The target is a bacterial DNA-binding protein.

Target sequence: MAECLKKADLILNGQAAREEVSDWACEYVAAHDPEVEDENVWEMLVYLSGFDLKDSPDSYLHTTEELREWMQGYK

Starting antibody Fv, with VH and VL each numbered sequentially: VH: EVQLVESGGGVVQPGGSLRLSCAVSGFTFSSYSMHWVRQAPGKGLDWVSLISSSGGTTYYADSVKGRFTISRDSSKNSLYLQMNSLRTEDTALYYCAKSRREYAPFGLIALDIWGQGTMVTVSS VL: DIQMTQSPSSLSASVGDRVTITCRASQSIAYFLNWYQQKPGKAPKLLIYVVRRLQSGVPSRFSGSGSGTDFTLTISSLQPEDFATYYCQQGSSHSITFGPGTKVDIK

Structure prediction before any mutation:
């Protein structure tokens, strides 16, 4: 969880692209047998893996406000 | 025991109105988004509307936008759907359902508990 | 809006068969896909959430896989109680979309 929150903060601070954090999260979520037993960690990884989805070429589907609100449940 | 119980269905003529209710118990109602989903006889599931846990955000399927209003009253543990200008294609069994997770963002919404449904028939 | 399709629309199978149902989204929904089971005269029941997580009380013969646009529900050994209609549902946007359903009947 701490690493997930760190990656999310990098997005919110402008220090990492959504695509970078999504690729990182996908390494865990796409694994054949993911070693993530904590339900909350799993759901955060899944959410981050889809955070770079686009509504249009110039617009993301999810907002940084959504991410900020979601993170509050873990801080 | 978590329970969702719909009521308020019936038979109305086209252009009529109905108000559906969903009484909830067994969970912290104010923490979950609530949804209406309908199913016409012999047909698939058709999402109708949602209301956020706080009640501050609502979304509607295009087919009902402007005619239906979702609302919630946490003091009565109740969800509502006001249906106006009803059409024959609105004929369906209407379910209320809750999100599985407290404060779920879009992306993580799954509907884990459903009511039994209340039947709405729009015909002359 | 994101369109969901399912294949096949119906199938017949025998007890003990391996059953595979597919779901396709019109654009990437990452891992934001859920599966529901519905028996005649009953409300839908959440089966699988976020592609492959089993809801509490769901037997281990059910499994899910996929990502992006293509998703699969598998029943490893069909049981008599599994004859039902199965729906996929995307939740990646502000409007929720169900697939059209796949009916699993007794052969």
């Amino acid at each position: 969880m701490a690493e997930c929150l760190k990656k999310a903060d990098l997005i919110l601070n402008g220090q990492a692209a959504r695509e970078e954090v999504s690729d990182w999260a996908c390494e865990y979520v796409a694994a054949h047998d993911p070693e993530v037993e904590d339900e909350n960690v799993w759901e955060m990884l899944v959410y981050l893996s889809g955070f770079d989805l686009k509504d249009s070429p110039d617009s993301y589907l999810h907002t940084t406000e959504e991410l900020r609100e979601w993170m509050q449940g873990y801080k | 025991e978590v329970q969702l119980v719909e009521s308020g269905g019936g038979v109305v003529q086209p252009g009529g109105s109905l108000r559906l209710s969903c009484a909830v118990s067994g969970f912290t109602f104010s923490s979950y988004s609530m949804h209406w989903v309908r199913q016409a006889p012999g047909k698939g599931l058709d999402w109708v509307s949602l209301i956020s846990s706080s009640g501050g955000t609502t979304y509607y399927a295009d087919s009902v936008k402007g005619r239906f209003t979702i609302s919630r009253d946490s003091s009565k543990n109740s969800l509502y759907l006001q249906m106006n200008s009803l059409r024959t294609e609105d004929t369906a069994l209407y379910y209320c359902a809750k999100s599985r997770r407290e404060y779920a963002p879009f992306g993580l919404i799954a509907l884990d508990i459903w009511g039994q449904g209340t039947m709405v028939t729009v015909s002359s | 809006d994101i369109q969901m399709t399912q294949s096949p629309s119906s199938l017949s199978a025998s007890v003990g068969d391996r059953v595979t149902i597919t779901c396709r989204a019109s654009q990437s929904i990452a891992y934001f896909l859920n599966w529901y089971q519905q028996k005649p005269g009953k409300a839908p029941k959440l089966l699988i959430y976020v592609v492959r997580r089993l809801q509490s009380g769901v037997p281990s013969r059910f499994s899910g896989s996929g990502s992006g646009t293509d998703f699969t529900l598998t029943i490893s050994s069909l049981q008599p109680e599994d004859f039902a209609t199965y729906y996929c549902q995307q939740g990646s946007s502000h409007s929720i979309t169900f697939g059209p359903g796949t009916k699993v009947d007794i052969k």

All the structures and binding effects described here were computed, not measured.

The first trial, VH R101K with VL F32Y, was predicted to bind better. The lysine kept arginine's salt bridge to target E43, though it lost a hydrogen bond to target Y74. The tyrosine preserved phenylalanine's packing against target V46, Y47, G50 and L53 while adding hydrogen bonds to the Y47 backbone and to target H62, which lost its bond to VL S92. The added hydroxyl plausibly helped, but neither substitution was tested alone. This design became the reference, the running best on which further trials were built and judged.

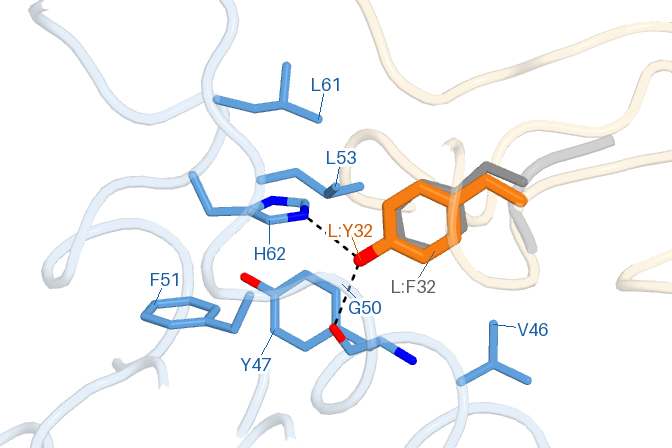
VL F32Y, with the old side chain in gray, the new one in orange, and target residues including Y47 and H62 in blue. These views use one predicted model apiece and draw its polar contacts as dashes; some don't hold up in repeat predictions, and the text doesn't count them.

VH F106S with VL Y31R/Y32W was predicted to bind worse. In the reference, VH F106 rested on target L61, and VL Y31 covered target V29, W42 and V46. The variant's pose was uncertain, but trading aromatic rings for polar side chains may have suited these hydrophobic surfaces poorly, and tryptophan lacks tyrosine's hydroxyl.

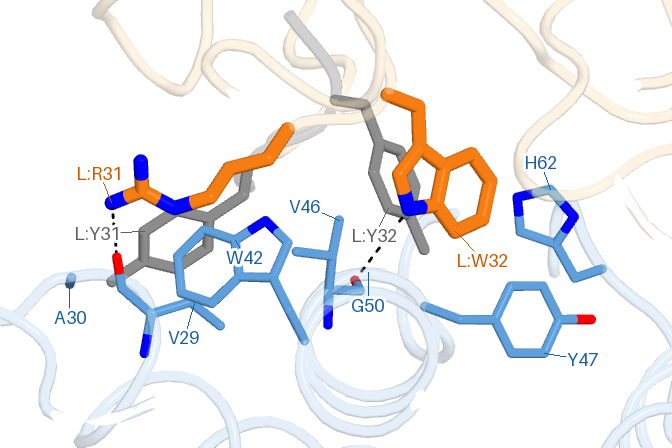
VL Y31R/Y32W near target V29, W42, V46, Y47 and H62.

VL S28A/S92K also weakened predicted binding. Both serines had only grazed target L53, with VL S92 brushing target L61 too. A long, charged lysine might sit badly beside those leucines, although there was no dependable structure to check.

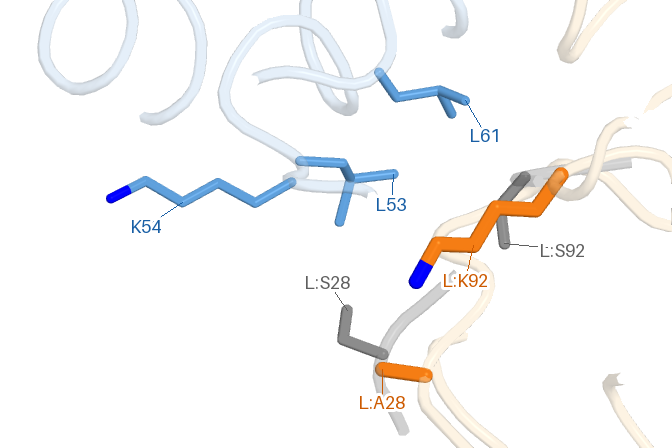
VL S28A/S92K beside target L53, K54 and L61.

Combining VH A104S with VL Y32S/S93L gave far worse predicted binding. VH A104 and VL S93 had been peripheral, whereas VL Y32 both packed and hydrogen-bonded around target Y47 and H62. Losing that ring is the likeliest cause, since serine cannot fill the same space, but the new contacts remained unresolved.

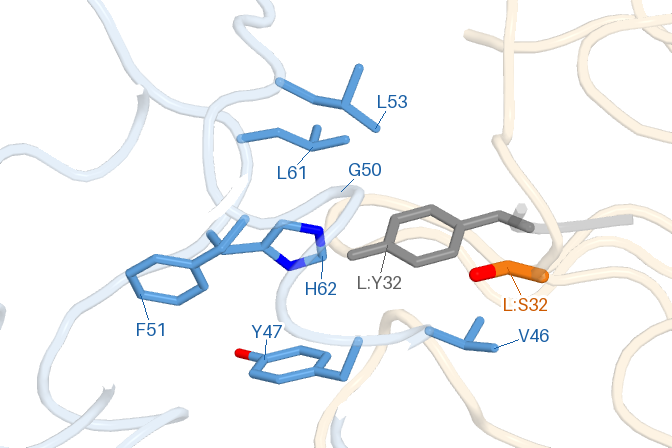
VL Y32S among target V46, Y47, G50, L53 and H62.

VH K101F with VL Q27Y was expected to bind worse. VH K101 had formed a salt bridge with target E43 and a hydrogen bond with target N40, neither of which a phenylalanine side chain can make. VL Q27 had scarcely reached target K54. With no reliable pose, the lost charge is only a reasonable suspect.

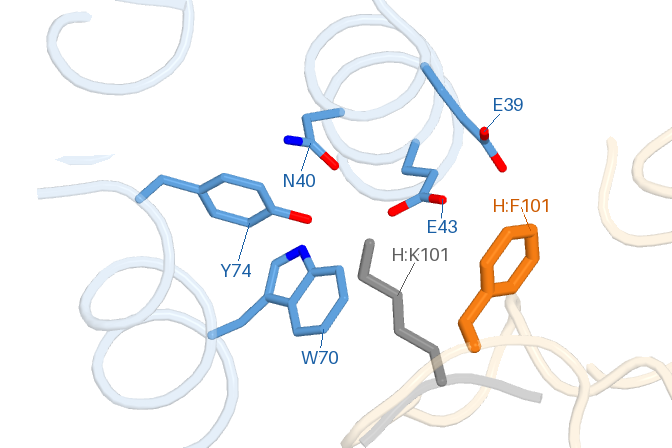
VH K101F near target N40, E43 and W70.

VH Y103R with VL R52K left predicted binding about the same, so the reference stayed. VH position 103 skimmed target W70 either way. VL K52 retained the salt bridge to target D33 but gave up contacts with target W42 and the V36 backbone, suggesting that arginine's larger head group was not essential here.

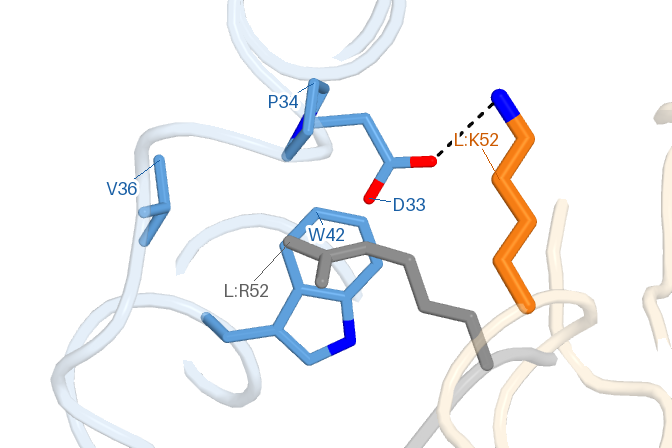
VL R52K beside target D33, V36 and W42.

The next trial, VH L108M with VL Y31I, was predicted to bind far worse. VH L108 had nestled against target E43, V46, Y47 and W70, and VL Y31 against the neighboring patch around target W42. Both replacements are hydrophobic, so shape may matter as well as greasiness, though the variant could not be placed with confidence.

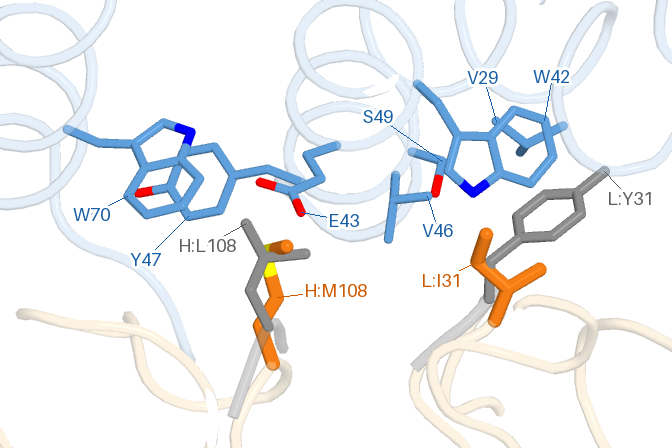
VH L108M and VL Y31I with target V29, W42, V46, Y47 and W70.

For VH E102Y with VL H94K, the prediction was worse binding. VH E102 had made little contact, but VL H94 had hydrogen-bonded to target D55 and leaned on target L61. Lysine could in principle pair with the aspartate, yet may not reproduce the ring's fit. Its actual placement was unclear.

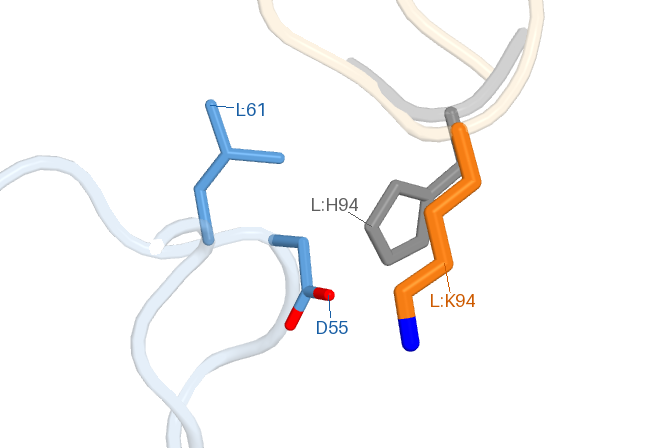
VL H94K next to target D55 and L61.

VL A30M/Y49K was likewise predicted to bind worse. VL A30 had lightly touched target S49, G50 and L53, while the framework residue VL Y49 lay against target E39 and hydrogen-bonded to it. No trustworthy pose emerged to distinguish a poor methionine fit from the loss of the tyrosine.

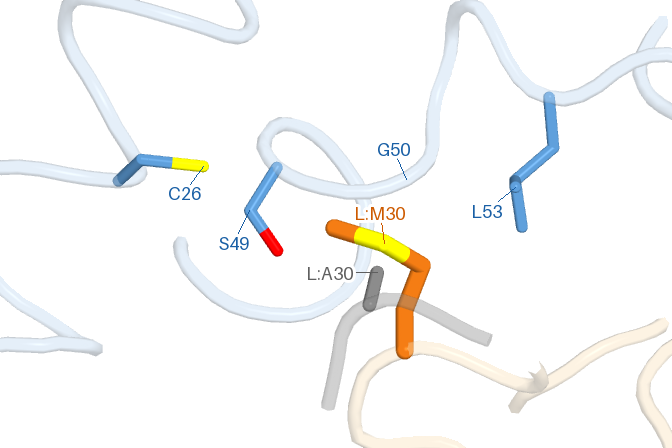
VL A30M near target C26, S49, G50 and L53.

VH F106K with VL R52Y made essentially no difference to predicted binding and was not kept. The lysine still packed against target L61 and gained a salt bridge to target E66. The tyrosine exchanged the bridge to target D33 for a hydrogen bond to target H32, while VL V50 lost its hold on target W42. Gains and losses may have canceled.

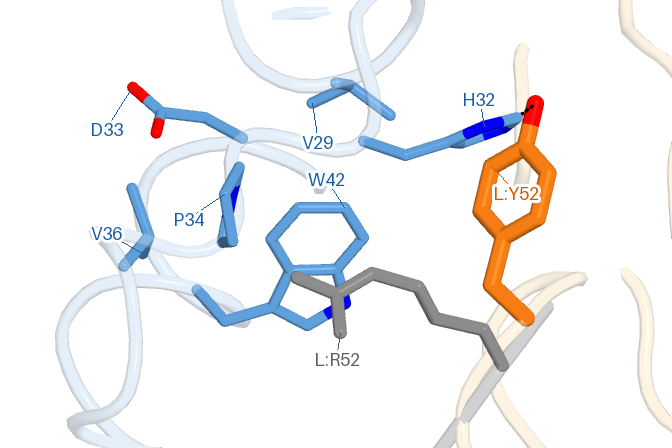
VL R52Y beside target H32, D33 and W42.

VL R53Y/S92K was predicted to bind far worse. VL R53 had hydrogen-bonded to the backbone of target V36 and E37 and lain against target W42. Tyrosine cannot match arginine's spread of hydrogen-bond donors. However, the new geometry was uncertain, and VL S92K had already appeared in a losing trial, so either could be responsible.

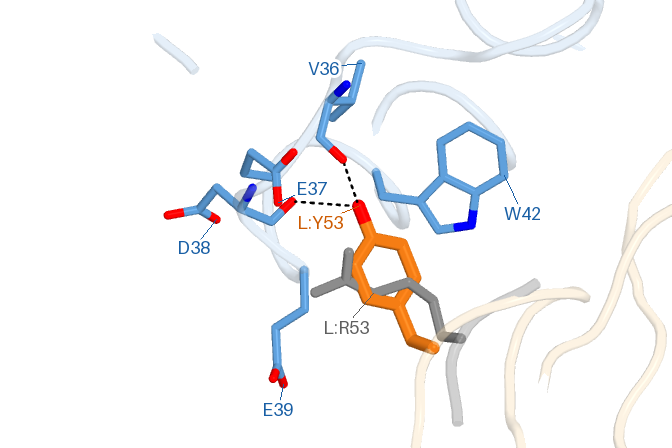
VL R53Y near target V36, E37, D38 and W42.

Predicted binding worsened with VH P105N and VL S28V. The proline had packed against target Y47, E66 and W70, whereas the serine was marginal. Asparagine is more polar and less constrained than proline, so both packing and loop shape may have suffered, although no firm pose showed this.

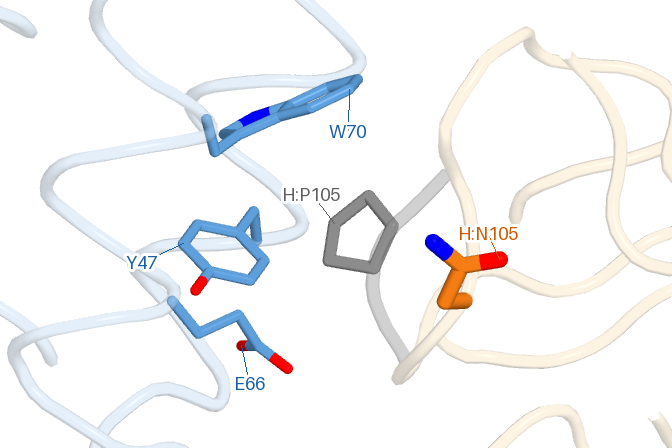
VH P105N, laid onto the reference pose, with target Y47, E66 and W70.

VH L108N with VL R53T was expected to bind far worse. Asparagine put a polar amide where leucine had met target Y47 and W70, and threonine is probably too short to reach the target backbone that arginine had held. Both explanations are inferred from the reference, as the variant had no well-defined placement.

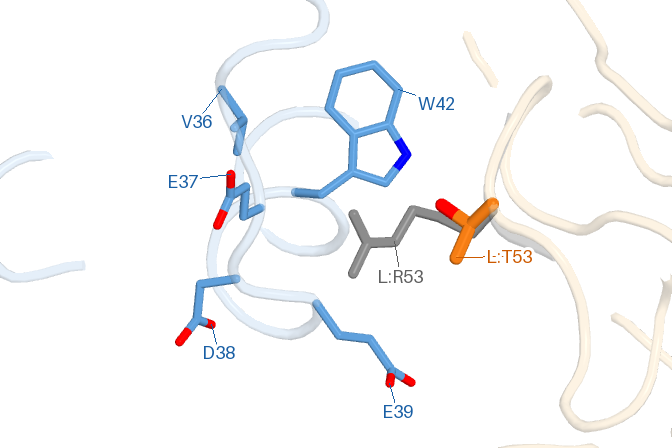
VL R53T, overlaid on the reference pose, with target V36, E37 and W42.

VH Y103V with VL S92Y caused a large drop in predicted binding. The original residues had only brushed the target, VH Y103 at target W70 and VL S92 at target L53 and L61. Such light contacts do not explain the result, and the new pose was unreliable. Crowding by the incoming tyrosine is one possibility.

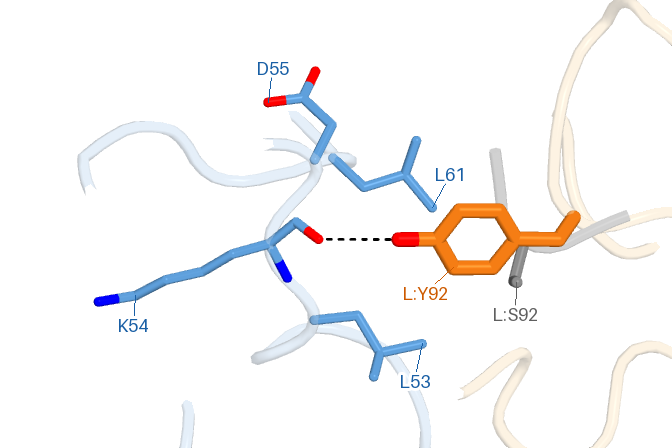
VL S92Y among target L53, K54, D55 and L61.

VH P105V/L108F was predicted to bind far worse. The proline and leucine had shared the aromatic surface of target Y47 and W70. The variant's contacts could not be established, but as both substitutions stayed hydrophobic, the result again suggests a need for particular shapes.

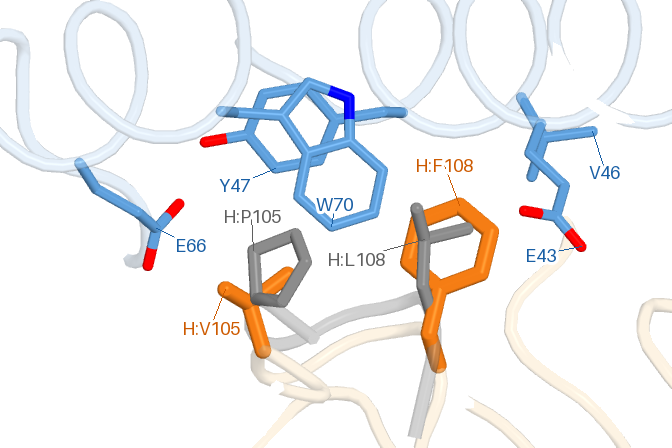
VH P105V/L108F with target E43, V46, Y47, E66 and W70.

VH R100G with VL S93I came out worse in predicted binding. VH R100 had formed salt bridges to target E39 and E43, while VL S93 had just reached target L61. Glycine removes that charge pairing and may loosen the loop, a plausible explanation in the absence of a dependable pose.

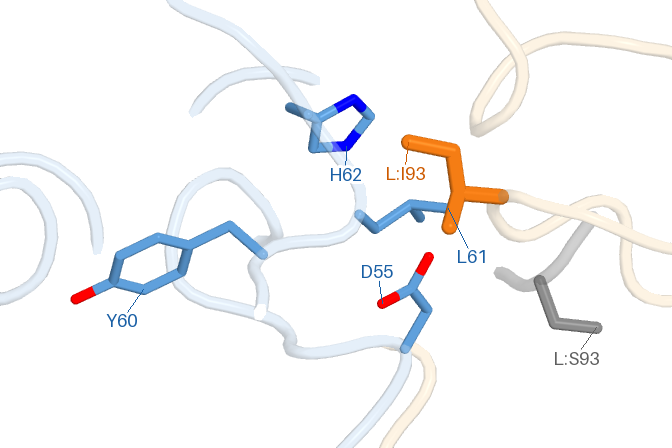
VL S93I, laid onto the reference pose, near target D55, Y60, L61 and H62.

VL A30R/S92A was predicted to bind far better and became the new reference. Where VL A30 had only grazed target S49, G50 and L53, arginine packed against them, hydrogen-bonded to the S49 backbone and formed a salt bridge with target D52. Nearby, VL Y32 gained a hydrogen bond to the backbone of target G50. VL A92 remained as peripheral as the serine, so the contacts point toward the arginine, although no trial isolated it.

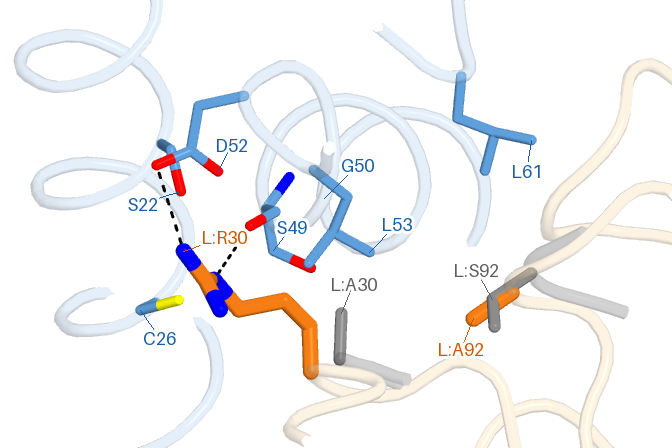
VL A30R/S92A with target S49, G50, D52, L53 and L61.

On that background, VH Y103N/A110S with VL G91D was predicted to bind better and became the reference in turn. VH N103 still skimmed target W70, VH position 110 still made no steady contact, and VL D91 gained only a faint touch on target L61. Meanwhile, VH K101 lost its hydrogen bond to target N40, and VH L108 its packing against target V46 and Y47. The contacts do not explain this gain.

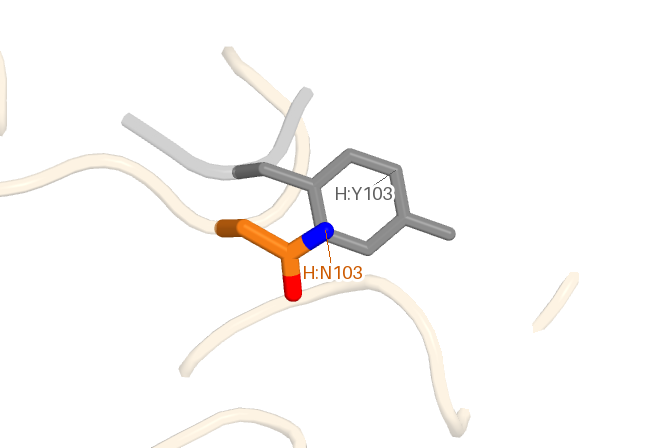
VH Y103N, with no target residue close enough to be drawn.

That design was the best overall, predicted to bind far better than the start and with a confidently modeled interface. It carried VH R101K/Y103N/A110S and VL A30R/F32Y/G91D/S92A.

Final sequence: VH: EVQLVESGGGVVQPGGSLRLSCAVSGFTFSSYSMHWVRQAPGKGLDWVSLISSSGGTTYYADSVKGRFTISRDSSKNSLYLQMNSLRTEDTALYYCAKSRKENAPFGLISLDIWGQGTMVTVSS VL: DIQMTQSPSSLSASVGDRVTITCRASQSIRYYLNWYQQKPGKAPKLLIYVVRRLQSGVPSRFSGSGSGTDFTLTISSLQPEDFATYYCQQDASHSITFGPGTKVDIK

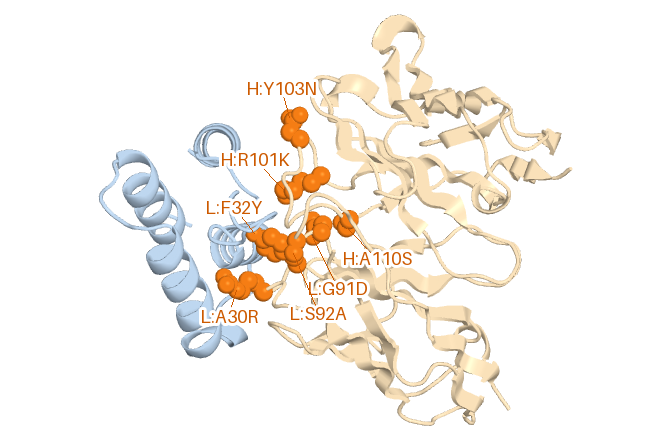
The final complex, with the target in pale blue, the binder in pale orange and side chains that differ from the start as orange spheres.

Because substitutions always came in groups, lessons about single positions remain inferences. The predictions favor positive side chains facing the target's acidic residues: VH R100 and K101 at target E43, with R100 also reaching target E39, and VL R30 at target D52. They also favor hydrogen bonding from VL R53 to the target's V36–D38 backbone, VL Y49 to target E39, and VL H94 to target D55. Over the hydrophobic surface of target W42, V46, Y47 and W70, they favor tyrosines at VL 31 and 32, proline at VH 105 and leucine at VH 108.

VL 52 and VH 106 appeared more accommodating, while VL 92 did best when small. The changes to avoid, on these predictions, are adding bulk at VL 92, removing the charge at VH 100, VH 101 or VL 53, and reshaping the central packing residues, even with other hydrophobic side chains.